Target, a sugar kinase from Streptomyces (possibly one domain of it): MALLIGIPAGYLAISAEQSRSSGRDKEAESSVTGLRDSWPSKMKRRVFEVPIPARSREVAYFETSNWKSSRLYVRFTTTGAGLDTFLDDIGTSRSELAPGDITVADRDAATVDWTFPAHRDWAGTTHRQDRPRPTRDITVDLTDPAAPRVYVVSTATP
Starting design, a 71-residue minibinder: QSLIEQIGSTYINYSLYDRYFELKNADDDDDDDDDGDDDNDAAEDAKNMKKANELKIELEILMKELAKQLQ

Backbone model:
């Protein structure tokens, strides 16, 4: 436990900080895209205000920061009721999802290699809040309304 | 220049932990001390506090490095 903080190694570890939630950490690496196939920690879900519904599947996340803000990228598949709960918990609603609207910006999509092919049923919204609360860009694939896939970019600026 | 960006990025990460603890303390009935259900929350909070302290130390190191560059 030398406090000789290996600064170069410590710096690299910041960008690779991975949830090692005990016992669940079997992923996963969405290696090529940077997304991790696991749930973000409870702390991250609370601070970035992304309350992933219980029993969601195919959960993946990536966190990044620059000198002005932090972003949490989350993708998950849930149910119609789970989507309703998620939207309600963050202060919006199903009726605020504008059909056809892809609210994840191109730069964000490129960061995590998300694509939004036009033949699927997209709907999206952006929910803005005052600092320090995050803005959430939410885009949902509703092609199968019983199993919507949700893409969220939450941006926090302190 | 890159050092300033590292400092900002480290501060931004530290601020997430600071915000987390602020939210936890503002849980509704925290005016009075509560029973503190402890389902793993204490262990998780200890990890989060440890991480916050590590970021604070890293920030101090980066600030000292910046001061050297300005001399």
């Amino acid at each position: 436990m030398a406090l000789l903080i290996g600064i170069p190694a410590g710096y690299l570890a910041i960008s690779a900080e991975q949830s090692r939630s005990s016992g669940r950490d079997k992923e996963a690496e969405s290696s090529v895209t940077g997304l991790r196939d696991s749930w973000p920690s409870k702390m991250k879900r609370r601070v970035f205000e992304v309350p992933i519904p219980a029993r969601s599947r195919e959960v993946a996340y990536f966190e990044t920061s620059n000198w002005k803000s932090s972003r949490l990228y989350v993708r998950f598949t849930t149910t119609g009721a789970g989507l309703d709960t998620f939207l309600d918990d963050i202060g919006t609603s199903r009726s605020e999802l504008a059909p056809g609207d892809i609210t994840v910006a191109d730069r964000d999509a490129a960061t995590v290699d998300w694509t939004f092919p036009a033949h699927r049923d997209w709907a999206g919204t952006t929910h803005r809040q005052d600092r320090p609360r995050p803005t959430r860009d939410i885009t949902v694939d509703l092609t199968d309304p019983a199993a919507p896939r949700v893409y969220v970019v939450s941006t926090a600026t302190p | 220049q890159s050092l300033i960006e590292q400092i900002g990025s480290t501060y931004i990460n530290y601020s997430l932990y600071d915000r987390y603890f602020e939210l936890k303390n503002a849980d509704d009935d925290d005016d009075d001390d509560d029973d503190g259900d402890d389902d793993n929350d204490a262990a998780e909070d200890a990890k989060n506090m440890k991480k916050a302290n590590e970021l604070k130390i890293e920030l101090e190191i980066l600030m000292k490095e910046l001061a050297k560059q300005l001399q």

The site on the target centres on a helix running from Lys42 to Phe48, flanked by strand and loop residues from Glu63 to Ser70 and by Pro158. It is mixed in character: Met43, Val47, Phe48, Trp67 and Pro158 offer nonpolar surface, while Lys42, Lys44 and Arg46 carry positive charge. In the starting design, helix 1 of the binder makes most of the contacts. The binder's Asp27 and Asp41 add salt bridges to the target's Arg46 and Lys42.

Structures and binding effects alike are computed, the effects being judged from modelled complexes and the confidence in their interfaces; nothing here is measured.

### Trial 1: Tyr17→Pro

The edit falls in helix 1 of the binder, where Tyr17 packs against the target's Met43.

Predicted binding is strongly reduced, and the running best remains the starting design. The model settles on no reliable placement, so Pro17 has no contacts to read. Proline lacks the aromatic ring and generally suits the middle of a helix poorly, which may be the reason.

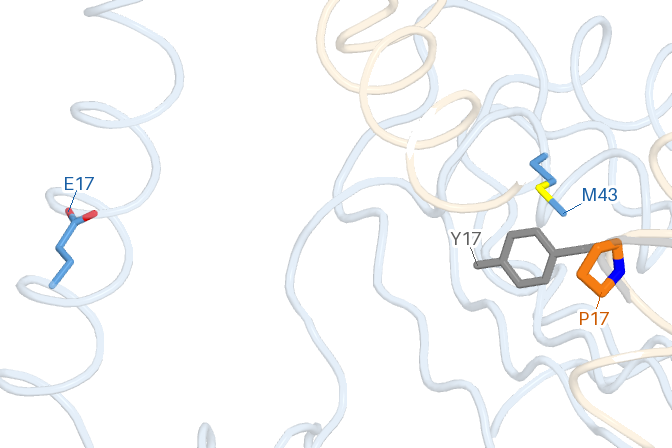
Close-up of Tyr17→Pro with target residues Glu17 and Met43; the old side chain is gray, the new one orange and the target's residues blue. These views use one predicted model apiece and draw its polar contacts as dashes; a bond that most other predictions lack is treated as absent in the text.

### Trial 2: Leu23→Asp, Lys51→Arg, Glu58→Phe

Leu23, in helix 1, packs on the target's Arg46 and gives it a hydrogen bond through the binder's backbone. Lys51 and Glu58, both in helix 2, have no steady contact with the target.

For this triple mutant, predicted binding is strongly reduced, and none of the edits is kept. No dependable complex emerges. Asp23 gives up a nonpolar side chain at the interface, a possible cause, but the three edits cannot be separated.

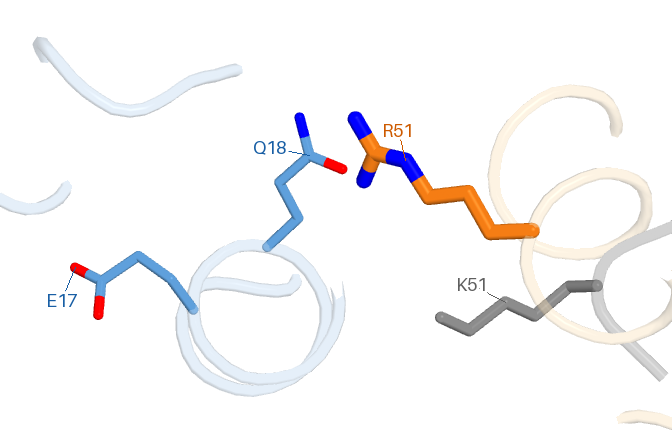
Close-up of Lys51→Arg with target residues Glu17 and Gln18.

### Trial 3: Arg19→Asn, Lys24→Met, Lys51→Phe

Arg19 packs on the target's Val47 and Pro132, though it also sits near the like-charged Arg133. Lys24 makes only slight contact with the target's Arg46, and Lys51 makes no steady contact.

Again predicted binding is strongly reduced, and the running best is unchanged. The modelled pose is too uncertain to show new contacts. Asn19 is shorter than arginine and may cover less of the target, but any of the three edits could be responsible.

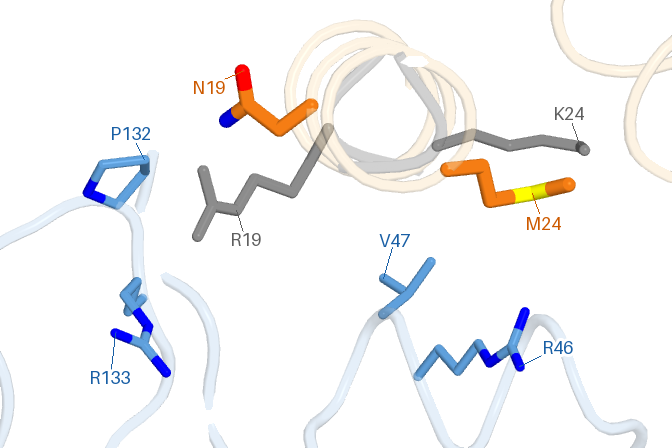
Close-up of Arg19→Asn and Lys24→Met with target residues Arg46, Val47, Pro132 and Arg133.

### Trial 4: Ile12→Val

Ile12, in helix 1, packs on a run of target residues: Trp67, Lys68, Ser69, Ser70 and Pro158.

Predicted binding is greatly improved, and this mutant becomes the running best. Val12 keeps Lys68, Ser69 and Pro158 but loses Trp67 and Ser70. The pose shifts, and the binder's Tyr11 now packs on Pro158. Valine is smaller yet still nonpolar, which perhaps lets the helix settle differently; the contact list alone does not account for so large a gain.

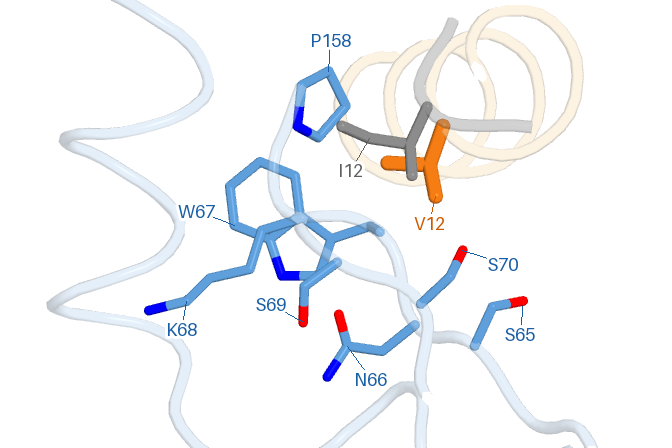
Close-up of Ile12→Val with target residues Ser65, Asn66, Trp67, Lys68, Ser69, Ser70 and Pro158.

### Trial 5: Tyr20→Ile, Asp33→Gln, Leu66→Phe

Tyr20 packs on the target's Met43, Arg46 and Val47. Asp33, in the loop, and Leu66, in helix 2, have no steady target contact.

The outcome is strongly reduced predicted binding, so the running best keeps Tyr20, Asp33 and Leu66. The model gives no trustworthy pose. Ile20 is nonpolar but lacks tyrosine's ring and hydroxyl, a plausible cost, though the other two edits may contribute.

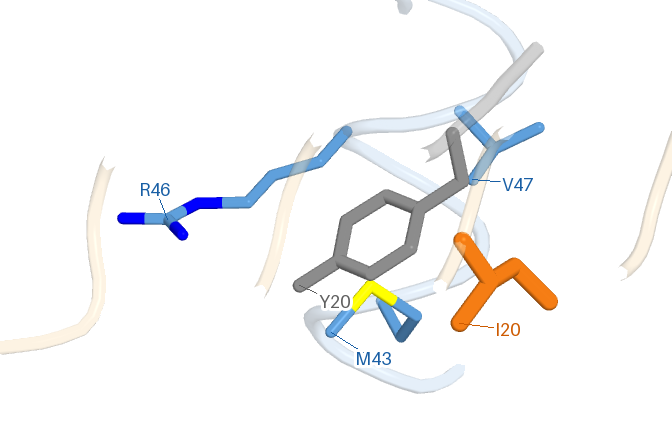
Close-up of Tyr20→Ile with target residues Met43, Arg46 and Val47.

### Trial 6: Tyr20→Phe

The same tyrosine is edited alone. It still packs on the target's Met43, Arg46 and Val47, and phenylalanine retains the ring while dropping the hydroxyl.

Predicted binding is reduced, and the edit is not carried forward. Phe20 packs on the same three residues in a shifted pose, so the contacts do not explain the loss. The missing hydroxyl is the only chemical difference and may matter.

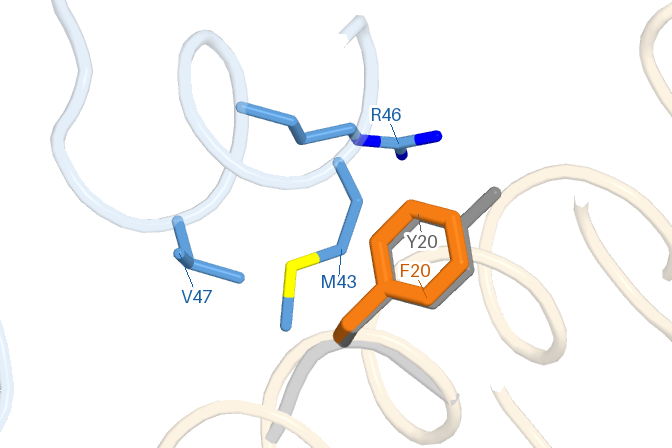
Close-up of Tyr20→Phe with target residues Met43, Arg46 and Val47.

### Trial 7: Lys24→Trp

Lys24, near the end of helix 1, lies at the edge of the interface, with only slight contact to the target's Arg46.

Predicted binding is strongly reduced, leaving the running best in place. Trp24 lightly meets the target's Lys42 and Arg46. Meanwhile the binder's Leu23 loses both its packing and its backbone hydrogen bond to Arg46, and Glu5 comes away from Trp67. The bulk of tryptophan may disturb its neighbours more than it adds.

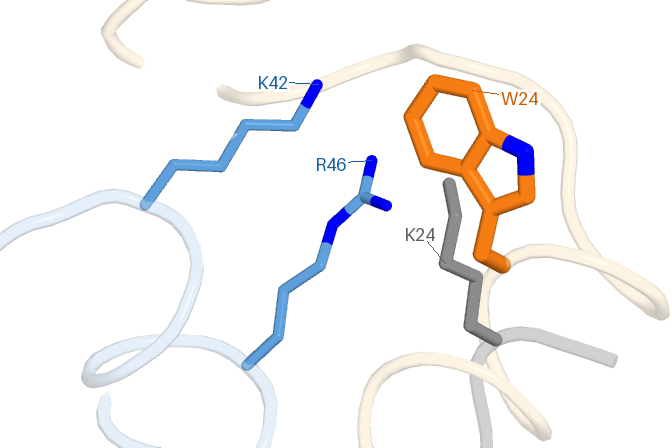
Close-up of Lys24→Trp with target residues Lys42 and Arg46.

### Trial 8: Glu5→Gln, Lys56→Arg, Glu60→Tyr

Glu5, near the start of helix 1, packs on the target's Trp67. Lys56 and Glu60, in helix 2, make no steady contact.

Predicted binding is essentially unchanged, and the running best stays as it is. Gln5 has a weaker hold on Trp67, while Arg56 and Tyr60 remain without steady contacts. Apparently the negative charge at position 5 is not essential, unless another edit offsets its loss.

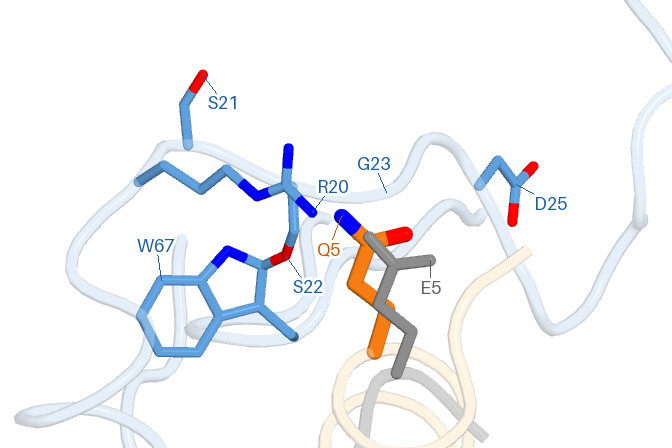
Close-up of Glu5→Gln with target residues Arg20, Ser21, Ser22, Gly23, Asp25 and Trp67.

### Trial 9: Glu5→Trp

Position 5 is edited by itself, replacing the glutamate that packs on the target's Trp67 with a large aromatic residue.

This mutant leaves predicted binding unchanged, and the running best still carries Glu5. Trp5 also packs on Trp67, in a slightly different pose. Since one contact replaces a similar one, the lack of gain is unsurprising.

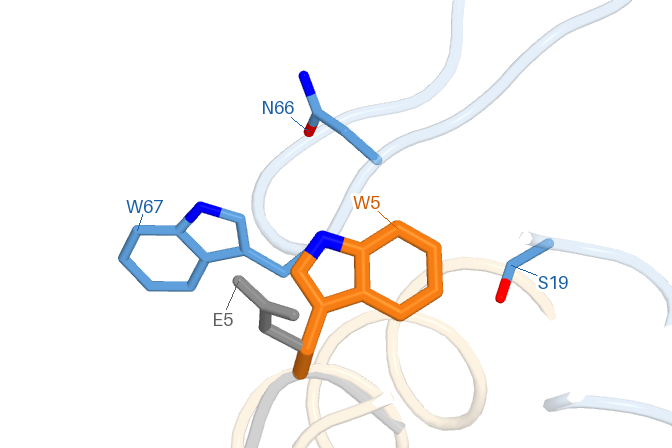
Close-up of Glu5→Trp with target residues Ser19, Asn66 and Trp67.

### Trial 10: Glu44→Tyr

Glu44, in helix 2, makes light contact with the target's Ser41, Lys42 and Met43.

Predicted binding is reduced, even though the visible contacts increase; the edit is dropped. Tyr44 packs on Met43, and its side chain hydrogen-bonds to that residue's backbone. Losing a negative charge beside Lys42 may outweigh those additions.

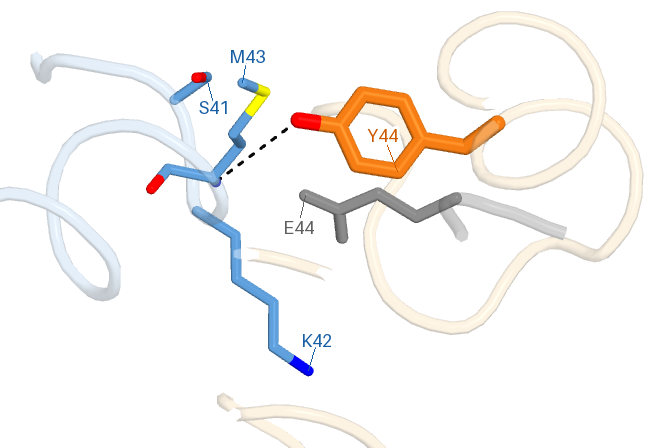
Close-up of Glu44→Tyr with target residues Ser41, Lys42 and Met43.

### Trial 11: Asp18→Ala

Asp18 lies in helix 1 but has no steady contact with the target. The edit removes its charge and most of its side chain.

Predicted binding is unchanged, and Asp18 stays in the running best. Ala18 makes no steady contact either, which fits a position facing little of the target.

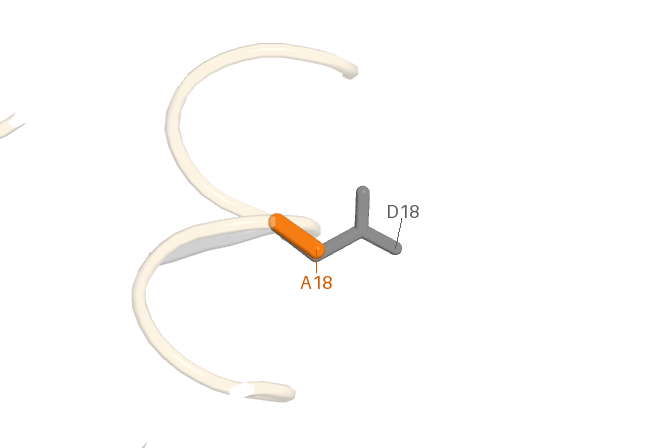
Close-up of Asp18→Ala, where no target residue is close enough to be drawn.

### Trial 12: Leu59→Arg

Leu59 belongs to helix 2 and has no steady target contact in the running best.

Predicted binding is strongly reduced, so the leucine is retained. Arg59 gains no steady contact. Elsewhere, the binder's Leu23 loses its backbone hydrogen bond to the target's Arg46, and Lys24 moves close to that same positive charge. A charged side chain may simply suit this nonpolar position badly.

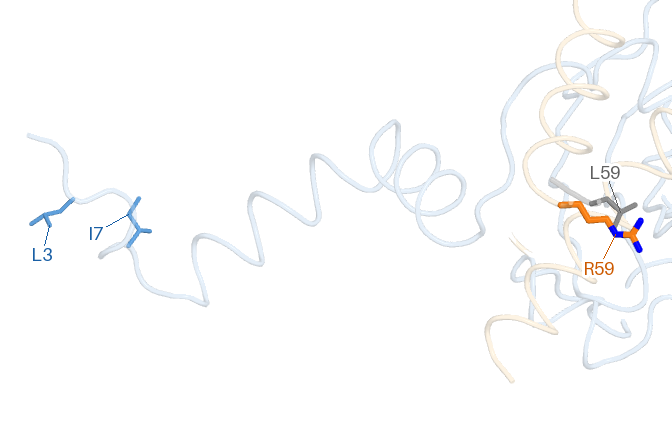
Close-up of Leu59→Arg with target residues Leu3 and Ile7.

### Trial 13: Asn13→Gln, Asp34→Pro, Lys51→Arg

In the running best, Asn13 touches the target's Ser65 and Ser70 only lightly. Asp34, in the loop, and Lys51, in helix 2, have no steady contact.

Predicted binding is improved, and all three edits join Val12 in the new running best. Gln13 packs on Ser65, and the side chain of Glu44 hydrogen-bonds to the backbone of the target's Lys42, while Glu5 loses Trp67. Glutamine's extra length may help it reach Ser65, but the gain cannot be assigned to any single edit.

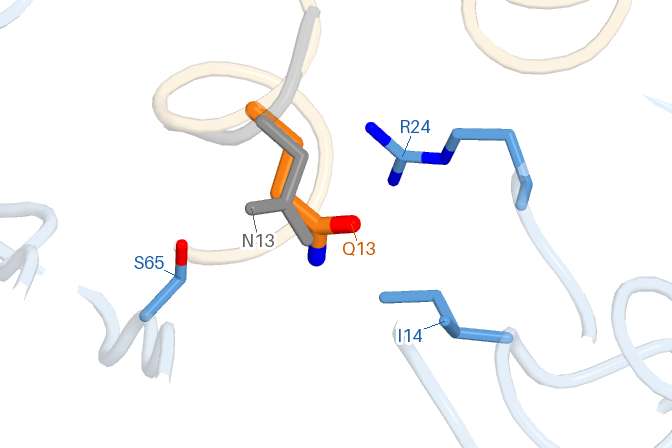
Close-up of Asn13→Gln with target residues Ile14, Arg24 and Ser65.

### Trial 14: Arg19→Ile, Lys56→Glu, Glu60→Phe

Arg19 packs on the target's Pro132 near the like-charged Arg133. Lys56 has slight contact with the target's Leu4, and Glu60 packs on that leucine.

Predicted binding is strongly reduced, and the running best holds. Ile19 packs on Val47; Glu56 packs on Leu3, its side chain hydrogen-bonding to Leu4's backbone; Phe60 has no steady contact. Pro34 gains Trp39 and Ala54, but Tyr11 loses Pro158, Leu16 loses Ser70 and Leu23 loses its backbone hydrogen bond to Arg46. These losses may outweigh the gains, with no one edit identifiable as the cause.

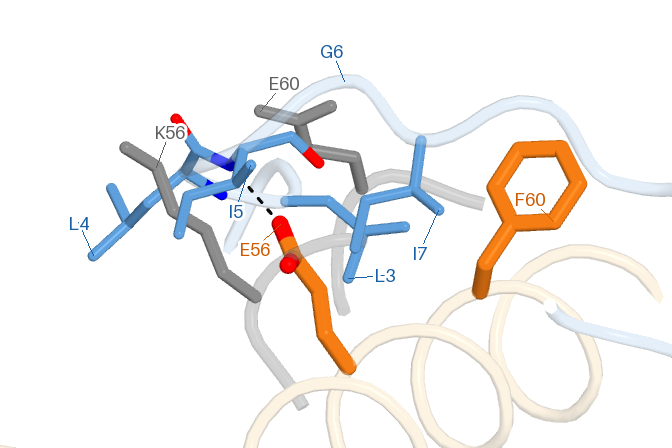
Close-up of Lys56→Glu and Glu60→Phe with target residues Leu3, Leu4, Ile5, Gly6 and Ile7.

### Trial 15: Tyr17→Pro

The edit from the first trial returns on the newer background, where Tyr17 again packs on the target's Met43.

Predicted binding is strongly reduced here too, and Tyr17 is kept. This time a pose can be read: Pro17 has only a faint contact with Met43, and Leu16 and Tyr20 both lose Val47, although Ser9 and Val12 gain Trp67. Loss of the aromatic ring is a likely contributor.

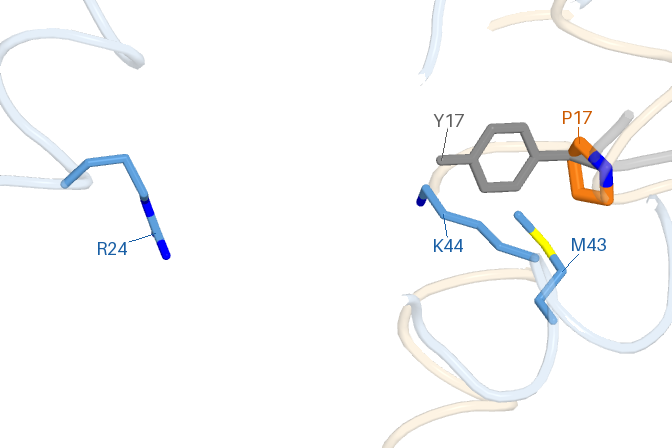
Close-up of Tyr17→Pro with target residues Arg24, Met43 and Lys44.

### Trial 16: Leu23→Met

Leu23 packs on the target's Arg46 and hydrogen-bonds to it through the binder's backbone. Methionine is also nonpolar, but more flexible.

Predicted binding is unchanged, so the running best retains leucine. Met23 still packs on Arg46 but loses the backbone hydrogen bond. Arg19 moves away from Arg133, packs on Val47 and hydrogen-bonds to its backbone, which may compensate.

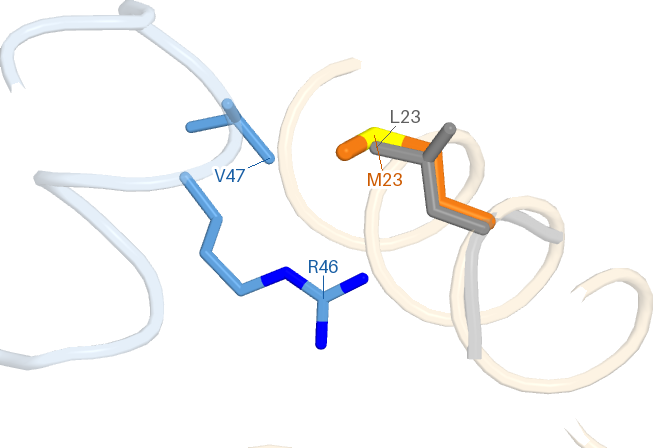
Close-up of Leu23→Met with target residues Arg46 and Val47.

### Trial 17: Asp35→Leu

Asp35 sits in the acidic loop, without steady contact to the target.

Predicted binding is unchanged, and the edit is not adopted. Leu35 packs on the target's Trp39, and Pro34 packs on Ala54. These nonpolar contacts evidently bring no predicted benefit, perhaps because they lie at the edge of the interface.

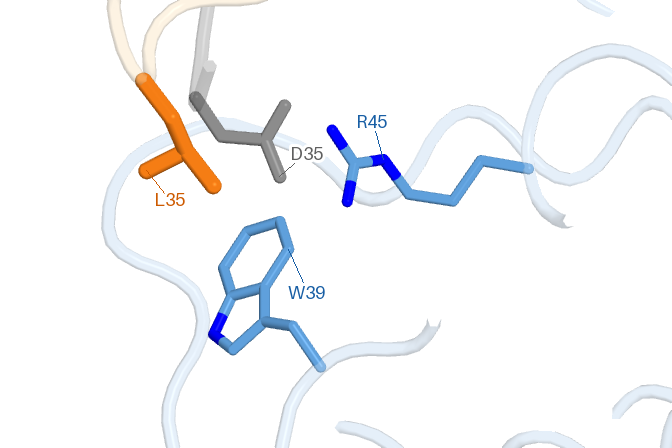
Close-up of Asp35→Leu with target residues Trp39 and Arg45.

### The final design

The overall best is the mutant from trial 13, which carries Ile12→Val, Asn13→Gln, Asp34→Pro and Lys51→Arg. Its predicted binding is greatly improved over the starting design.

Final design: QSLIEQIGSTYVQYSLYDRYFELKNADDDDDDDPDGDDDNDAAEDAKNMKRANELKIELEILMKELAKQLQ

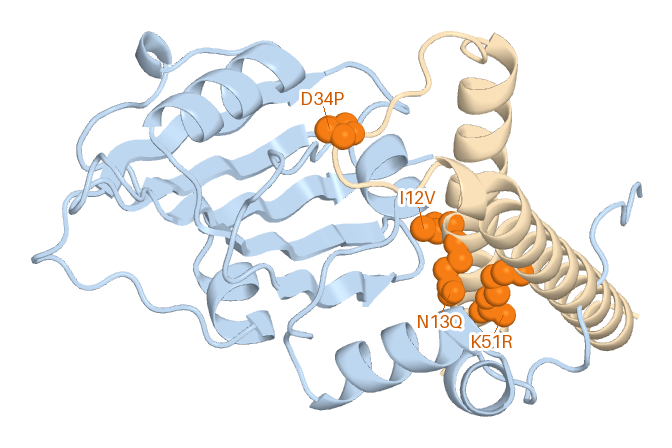
The whole final complex, with the target pale blue, the binder pale orange and the side chains that differ from the start as orange spheres.

### What this target wants from a binder

The predictions favor a first helix that lays nonpolar and aromatic side chains along the target's Lys42–Phe48 helix and the neighbouring Ser65–Ser70 stretch. Position 12 favors a compact nonpolar residue, with valine well ahead of isoleucine. Position 13 appears to suit a polar side chain long enough to reach Ser65, although glutamine was tested only alongside other edits.

Tyr17 and Tyr20 are best kept. Proline at 17 is strongly unfavorable on both backgrounds, and at 20 even phenylalanine is worse. Position 23 accepts leucine or methionine against Arg46, so its backbone hydrogen bond is not indispensable; aspartate there appears only in an unfavorable combination. Replacements for Arg19 also come only in such combinations, so keeping arginine is the cautious choice.

Acidic residues suit the positive patch: Glu44 near Lys42 is preferred to tyrosine, while the salt bridges from Asp27 and Asp41 are worth keeping, though untested. In helix 2, Leu59 should stay nonpolar; it packs on the target's Ile7 in the final model. Tryptophan at 24 is best avoided. Positions 5, 18 and 35 tolerate the single changes tried, so they offer freedom but little predicted gain. Added contacts alone are a poor guide: tyrosine at 44 gains some and is still predicted to bind less well.